Nanobody against an L-PSP endoribonuclease family protein: residue-by-residue notes on one interface

The chemical problem here is a mixed surface. The target is an L-PSP endoribonuclease family protein from Rhizoctonia solani, and the site is mostly loop, with the start of a helix at one edge. Prolines and an alanine offer small greasy patches, while asparagine, aspartate, threonine, lysine and arginine crowd around them. A binder has to cover the nonpolar patches and also satisfy the polar groups beside them. The binder is a single-domain nanobody (VHH). All structures and binding effects described here were computed, not measured, so whether any of these designs really binds is unknown.

Target sequence: MRISRARLGTLCVPFRCATLLAHSTLMNWWAFQFPCRCFVMNENRIHLKRANLKRPNIFKPPRCLDNIYIHAMSSLQYSADKGQDEVRRQEFHYSQAVIIGDIVKCSGQGGWDQNNNIDPTNDKRQIDLAFDNVDRVLRNVGLRGWEDVYLVRSYHLDLPGTVEYVSEKFKQRIPGHCPLWTCVGVTVLGDPAMRVEIEVEAYRGKQ

Starting nanobody sequence: QVQLQESGGGLVQAGGSLRLSCAASGNIDIDDATGWYRQAPGKEREFVAAIRGYSETFYADSVKGRFTISRDNAKNTVYLQMNSLKPEDTAVYYCASGQQRYWGQGTQVTVSS

Modelled complex:
Amino acid sequence: MRISRARLGTLCVPFRCATLLAHSTLMNWWAFQFPCRCFVMNENRIHLKRANLKRPNIFKPPRCLDNIYIHAMSSLQYSADKGQDEVRRQEFHYSQAVIIGDIVKCSGQGGWDQNNNIDPTNDKRQIDLAFDNVDRVLRNVGLRGWEDVYLVRSYHLDLPGTVEYVSEKFKQRIPGHCPLWTCVGVTVLGDPAMRVEIEVEAYRGKQ
Amino acid sequence: QVQLQESGGGLVQAGGSLRLSCAASGNIDIDDATGWYRQAPGKEREFVAAIRGYSETFYADSVKGRFTISRDNAKNTVYLQMNSLKPEDTAVYYCASGQQRYWGQGTQVTVSS
């Protein structure tokens, strides 16, 4: 089970949410019209007539997210997430992948097995499974798998102890090219049993 | 170098209980989880439970609510209390630590119906 909410289901959080959304999903969102509302109180908004001086209200004029310019992307295609991944859509309200033109963006993949169990005692096995899970998600949306990946972000509880193993997996699974890669150490991931998480973007354009 | 020795297996009727012990000789890095695995005849080994640090515990869905893992640091020992046992819990139970570098020899648990 993965808990990167990220994001998810609500949008009232100002920047943190926005930052995450900007990274993973271009725009979904939905955002907003249906929900989020907490930024600057908008429009209406304002002490325009600020009778003012009272300075104190000056920090109210702008309604930031109220002027949200989120356009619903009515045609974005998200993965169907059947089988083992359905629980994440149903329980946590997020998708494993989205197609945006020729780019496929994926949610981070952890080391869960086919029954969604995570073995907290074996970092290398979690890495192996995360790589397999990336392949599964990409193939589910019609790509070939790792050979279509151009960008990787990996998140590690023990970065020094695991980074070389991830690099060796790249050599095995992507012998035809070298993707972009950022790797960082973190103190916690979405499920307490997770030790590694791998987020990718892939290209579906003509080769 | 670490050696792990399991004990506490045996034959028990369904609904019964057993407590397995995993005693370690040597220093274990408690920041690495110590876990229990089981393998039934003809099946792949599967994760059962693990403990990391002093009290952070993890369980497979099939055993949640029935099994409890704990640690006694003074004895360098990890325990698996197995309650409400079912015939499908029959397996050889193994203890592992050190990113699964160290394994015990296994202890048989047989649950008769």

Numbering runs sequentially along each chain shown, so it won't match standard antibody schemes. In the starting model, the binder's Phe58 and Arg52 (CDR2) sat near the target's Pro192, with Phe58 also covering Pro120 and Ala193. Arg52 hydrogen-bonded to the backbone of Pro192 but lay close to the target's Arg195, a like charge. Binder residues Phe47 and Ala50 also packed against Pro120. Tyr37 bonded to the target's Asp119 and Thr121, Ala33 (CDR1) rested on Thr121, and Gln99 and Gln100 (CDR3) reached polar groups from Asp119 to Asp123. This design was the first parent.

The first variant carried G35L in CDR1 and F58L in CDR2. Gly35 made only slight contact with the target's Thr121, whereas Phe58 covered Pro120, Pro192 and Ala193. Together the mutations were predicted to strongly destabilize the complex, and the model no longer placed the binder with confidence. Leucine is greasy but not aromatic, which may matter against prolines, though the pair can't be separated. The parent was kept.

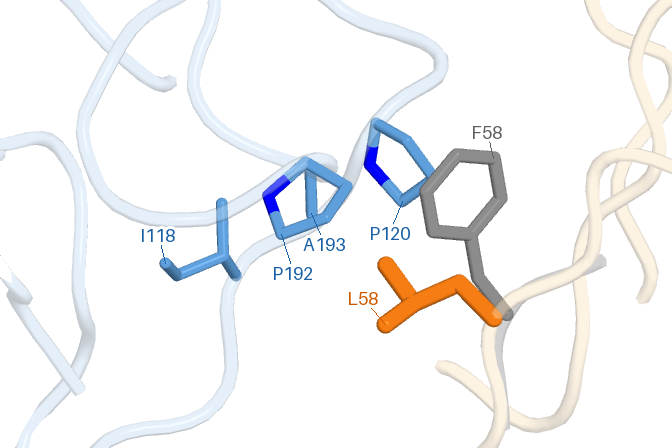
Close-up of F58L laid onto the earlier design's pose, with the old side chain gray, the new one orange, and the target's Ile118, Pro120, Pro192 and Ala193 blue. Each close-up shows one of several predicted models, with close polar atoms joined by dashes; the text follows the consensus of the predictions, so the two can differ.

Next came E56L with F58M, both in CDR2. The parent's Glu56 grazed the target's Pro192, and Phe58 made the same three contacts as before. This variant, too, was predicted to destabilize the complex by a large margin, with no reliable binding arrangement. Methionine is nonpolar but flexible and not aromatic, so it may be a poor stand-in for phenylalanine; the share due to E56L is unknown. The parent did not change.

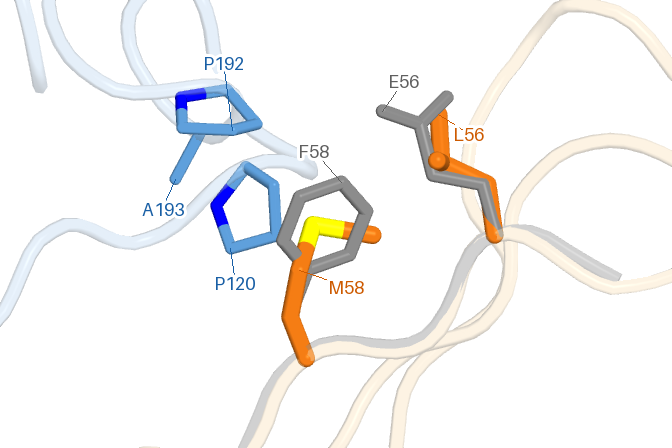
Close-up of F58M and E56L laid onto the earlier design's pose, with the target's Pro120, Pro192 and Ala193.

Y54V was then tried alone. Tyr54, in CDR2, had no lasting contact with the target. The mutation was predicted to leave the stability of the complex about where it was, and Val54 made no lasting contact either. Swapping a large aromatic for a small aliphatic side chain probably matters little where neither meets the target. The variant was not carried forward.

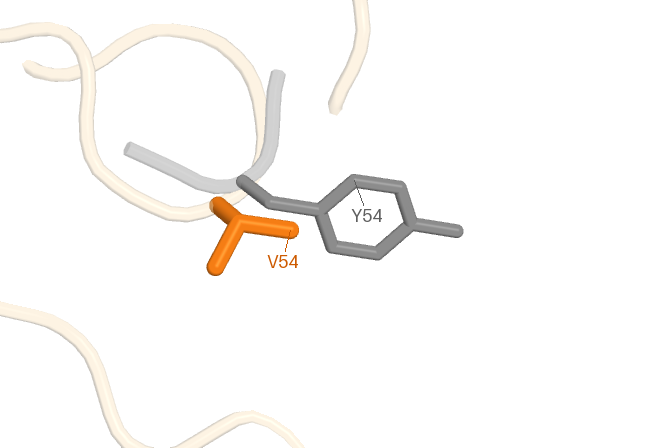
Close-up of Y54V, where no target residue is close enough to be drawn.

Q100R changed CDR3. The parent's Gln100 hydrogen-bonded to the target's Asp119, Thr121 and Asn122 and packed against Asn122. The variant was predicted to destabilize the complex, plainly though not as drastically as the first two, and its pose was uncertain. A positive charge might have been expected to suit Asp119, but arginine is also bulkier than glutamine, and the extra size may not have been accommodated. Gln100 stayed in the parent.

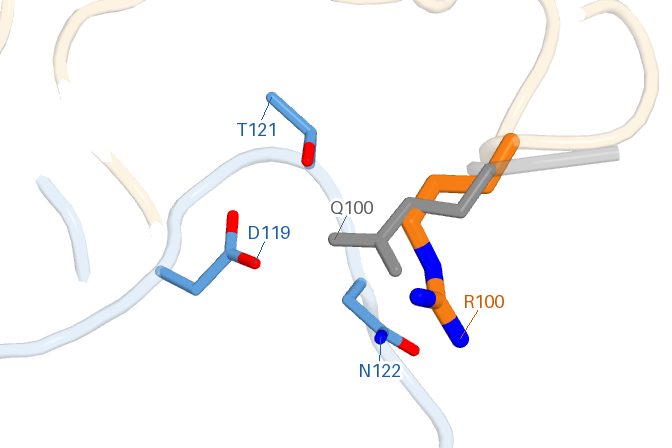
Close-up of Q100R with the target's Asp119, Thr121 and Asn122.

The following variant combined S55D in CDR2 with Q100G in CDR3. Ser55 had no steady contact with the target; Gln100 had the hydrogen bonds just described. The pair was predicted to stabilize the complex, and it became the new parent. Asp55 still touched nothing consistently, and Gly100 only brushed the target's Thr121 and Asn122. The contacts therefore don't explain the gain, and it can't be assigned to either mutation. They do suggest that Gln100's hydrogen bonds were dispensable in this setting.

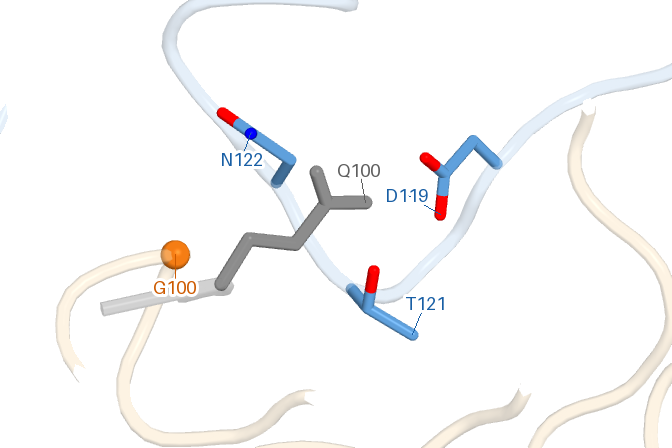
Close-up of Q100G with the target's Asp119, Thr121 and Asn122.

On this parent, A50H and R52W were made together in CDR2. Ala50 packed against the target's Pro120, and Arg52 hydrogen-bonded to the backbone of Pro192 while sitting near Arg195. The variant was predicted to be severely destabilizing, and no trustworthy pose emerged. Both replacements are bulky rings, and tryptophan cannot offer arginine's charge or its several hydrogen bonds, so crowding and lost polar contact are both plausible. The parent was retained.

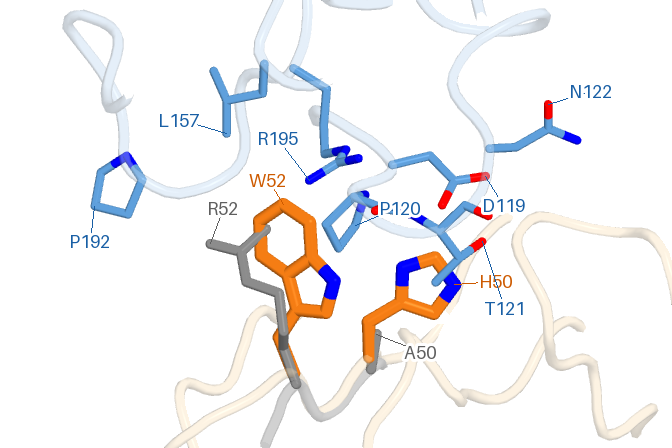
Close-up of R52W and A50H laid onto the earlier design's pose, with the target's Asp119, Pro120, Thr121, Asn122, Leu157, Pro192 and Arg195.

F58E and Q99I came next. Phe58 still covered Pro120, Pro192 and Ala193 on the target, while Gln99 packed on Asn122 and Asp123 and hydrogen-bonded to the backbone of Asp123. A large destabilization was predicted for the complex, and the binder could not be positioned confidently. Glutamate puts a charge where a greasy ring had been, and isoleucine's side chain cannot hydrogen-bond; either change could hurt. Neither entered the parent.

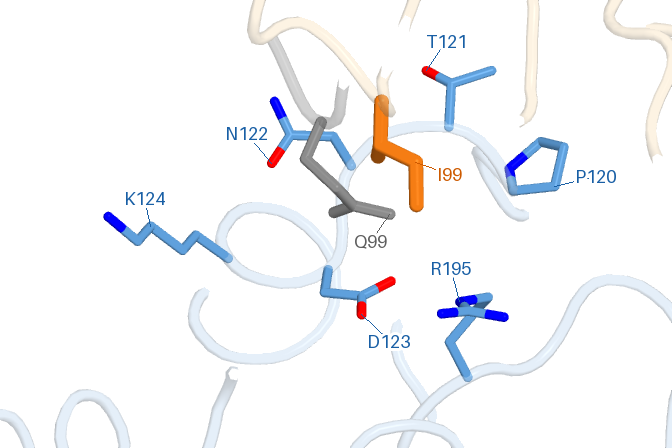
Close-up of Q99I laid onto the earlier design's pose, with the target's Pro120, Thr121, Asn122, Asp123, Lys124 and Arg195.

R52P tested Arg52 by itself. In the parent this side chain hydrogen-bonded to the backbone of the target's Pro192, at the cost of sitting close to the like-charged Arg195. Losing it was predicted to destabilize the complex strongly, again without a dependable pose. Proline has no side-chain hydrogen bond to give, and it also stiffens the binder's own loop, so the relief from Arg195 apparently did not compensate. Arg52 remained.

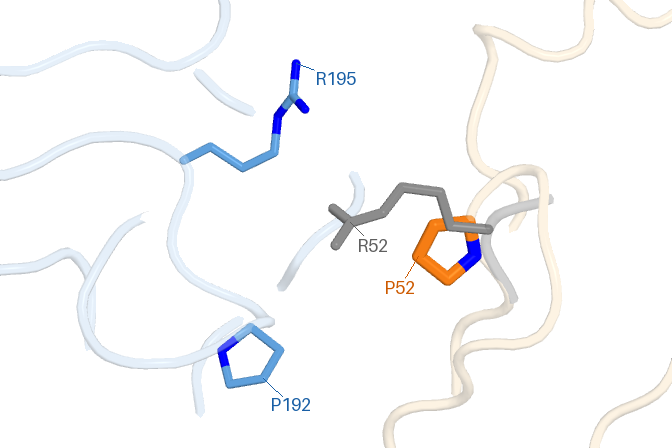
Close-up of R52P laid onto the earlier design's pose, with the target's Pro192 and Arg195.

G35D and F58N were paired in the next variant. Gly35 lightly touched the target's Thr121, and Phe58 kept its contacts with Pro120, Pro192 and Ala193. The complex was predicted to be heavily destabilized, and its geometry was left unresolved. Asparagine is smaller and polar, a weak match for a nonpolar patch, but the new charge at position 35 may have contributed as well. The parent went on unchanged.

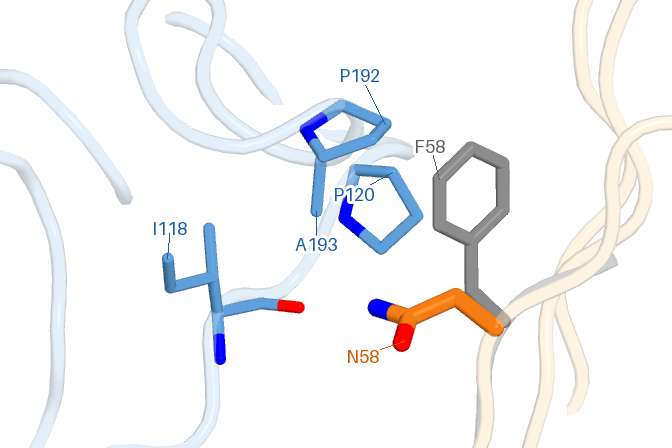
Close-up of F58N laid onto the earlier design's pose, with the target's Ile118, Pro120, Pro192 and Ala193.

A50M and Q99T followed. Ala50 packed on the target's Pro120; Gln99 packed on Asn122 and Asp123 and bonded to the backbone of Asp123. Again the prediction was a marked destabilization of the complex, with no credible placement. Methionine is much larger than alanine, and threonine is shorter than glutamine, so one site may have been overfilled and the other left short of its partner. The variant doesn't say which mattered more, and both original residues were kept.

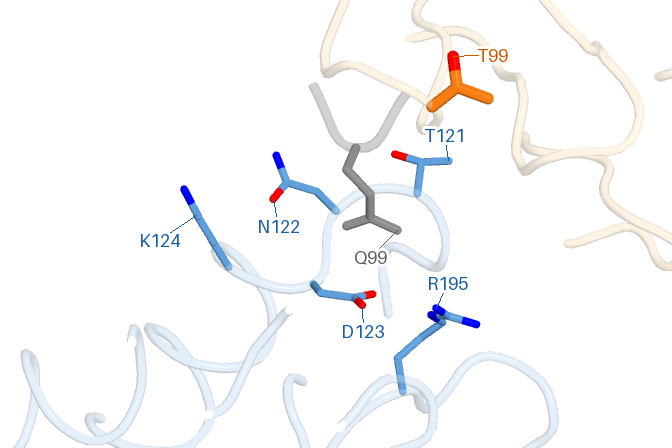
Close-up of Q99T laid onto the earlier design's pose, with the target's Thr121, Asn122, Asp123, Lys124 and Arg195.

F58I changed position 58 with nothing else altered. The parent's Phe58 was packed against the target's Pro120, Pro192 and Ala193. This single mutation was predicted to strongly destabilize the complex, and confidence in the pose was lost. Isoleucine is just as nonpolar in character but lacks the aromatic ring, so greasiness alone does not seem to be enough here. Phe58 stayed.

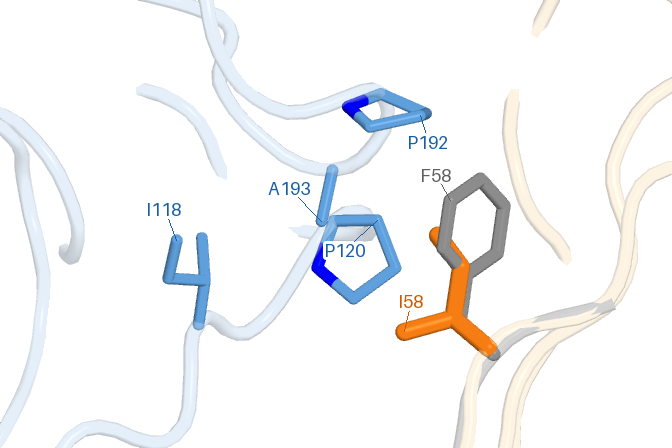
Close-up of F58I laid onto the earlier design's pose, with the target's Ile118, Pro120, Pro192 and Ala193.

D32E in CDR1 was then combined with Y54V in CDR2, the latter now on a different parent from the one it was first tried on. Neither Asp32 nor Tyr54 had a steady contact with the target. The pair was predicted to stabilize the complex and was carried forward as the new parent. Glu32 and Val54 made no steady contact either, so the interface offers no explanation. Y54V had been neutral alone, which hints at a role for D32E, but the changed background prevents a firm assignment.

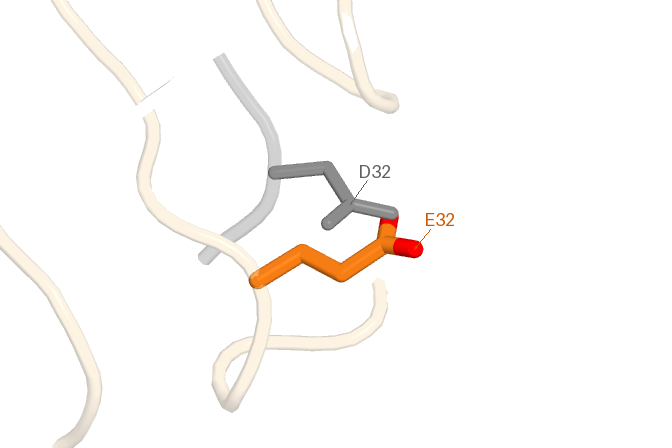
Close-up of D32E, where no target residue is close enough to be drawn.

F58M returned, this time with Q99N. Phe58 had its usual three target contacts, and Gln99 now hydrogen-bonded to both the backbone and the side chain of Asp123 while packing on Asn122. The variant was predicted to be far less stable as a complex, with no settled pose. Asparagine keeps glutamine's amide but is shorter, so it may not reach as well; methionine again lacks the ring. The two effects remain entangled, and the parent held.

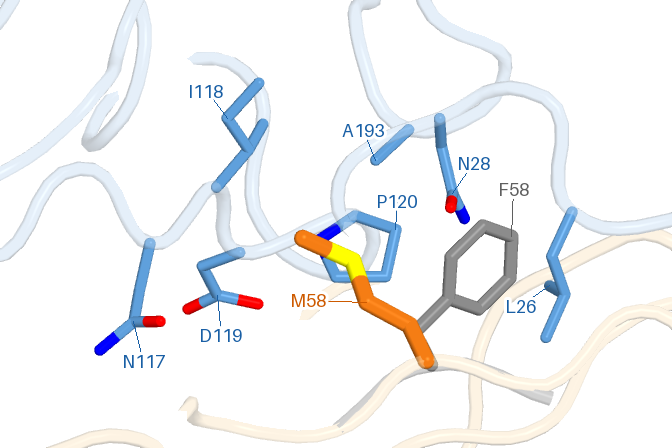
Close-up of F58M laid onto the earlier design's pose, with the target's Leu26, Asn28, Asn117, Ile118, Asp119, Pro120 and Ala193.

F58Y was the gentlest change at this position, keeping the ring and adding a hydroxyl. The residue it replaced was packed on Pro120, Pro192 and Ala193 of the target. Even so, it was predicted to destabilize the complex greatly, and no confident arrangement was found. The added polar group, or the room it needs, may be poorly tolerated in this nonpolar pocket. Phe58 was kept once more.

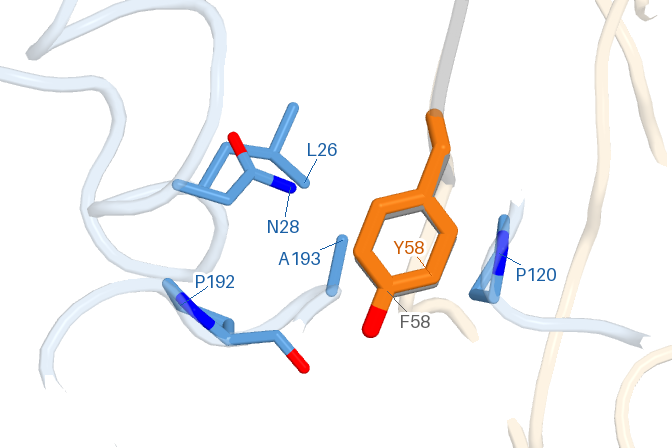
Close-up of F58Y laid onto the earlier design's pose, with the target's Leu26, Asn28, Pro120, Pro192 and Ala193.

A33G, in CDR1, removed a single methyl group. Ala33 had been packed against the target's Thr121. The mutation was predicted to stabilize the complex by a large margin and gave a new parent. Gly33 made only faint contact with Thr121, but the binder's Gln99 gained a hydrogen bond to that residue's backbone. A likely reading is that the smaller residue left room for this polar contact, worth more than the packing it replaced.

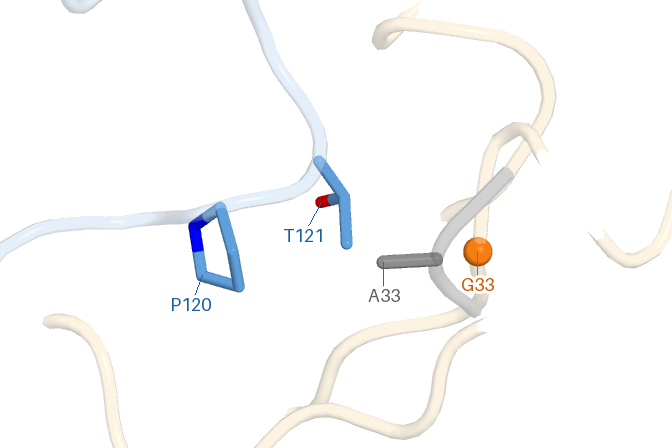
Close-up of A33G with the target's Pro120 and Thr121.

T34S in CDR1 was joined with G100Q in CDR3, which put back the starting glutamine. The parent's Thr34 lightly touched the target's Thr121, and Gly100 lightly touched Thr121 and Asn122. The pair was predicted to destabilize the complex strongly, and the pose became unreliable. Glutamine's bulk may fit less well in the altered surroundings, but T34S was not tested apart from it. The parent was left as it was.

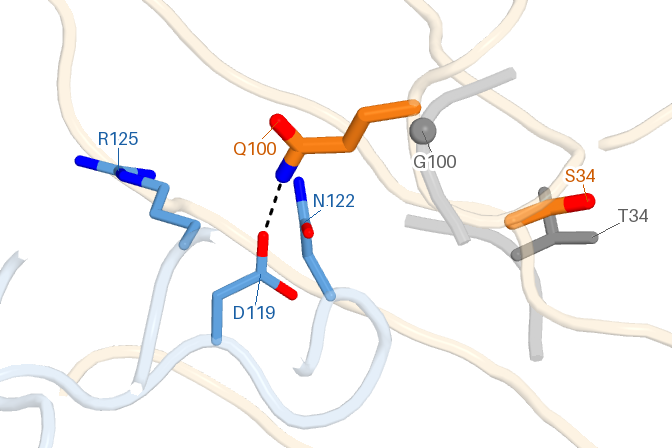
Close-up of G100Q and T34S with the target's Asp119, Asn122 and Arg125.

The best design overall was therefore the A33G parent, which differs from the start by A33G, D32E, Y54V, S55D and Q100G. It was predicted to be far more stable in complex than the starting nanobody, with a confidently modelled interface.

Final nanobody sequence: QVQLQESGGGLVQAGGSLRLSCAASGNIDIDEGTGWYRQAPGKEREFVAAIRGVDETFYADSVKGRFTISRDNAKNTVYLQMNSLKPEDTAVYYCASGQGRYWGQGTQVTVSS

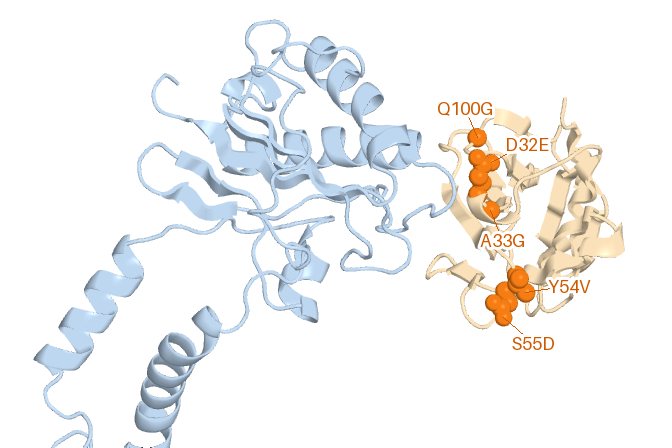
The whole final complex, with the target pale blue, the binder pale orange, and the side chains that differ from the start shown as orange spheres.

As for what this target wants from a binder, the predictions favor a phenylalanine at position 58, over the target's Pro120, Pro192 and Ala193. Isoleucine and tyrosine each failed there alone, and leucine, methionine, glutamate and asparagine failed in combinations, so avoid losing the ring or adding polarity. Arg52 is worth keeping despite the nearby Arg195: in the final model it hydrogen-bonded to the backbone of Pro120, and proline was a poor replacement. Tryptophan fared no better, though alongside A50H.

Position 99 seems to need a side chain with glutamine's length and hydrogen-bonding ability, since it held the backbones of Thr121 and Asp123 in the final model. Isoleucine, threonine and asparagine all did badly, but always beside another mutation. Small residues look best where the binder runs close to the target: glycine at 33 is the clearest case, while alanine at 50 and glycine at 35 and 100 are supported less firmly. At 100, arginine was unfavorable alone, and glutamine served in the start but not when restored later with T34S. Tyr37 and Phe47, never varied, supplied contacts to Asp119, Thr121 and Pro120 throughout and are sensible to leave alone. Finally, D32E, Y54V and S55D arrived in favorable pairs without steady target contacts, so treat them as useful but unexplained.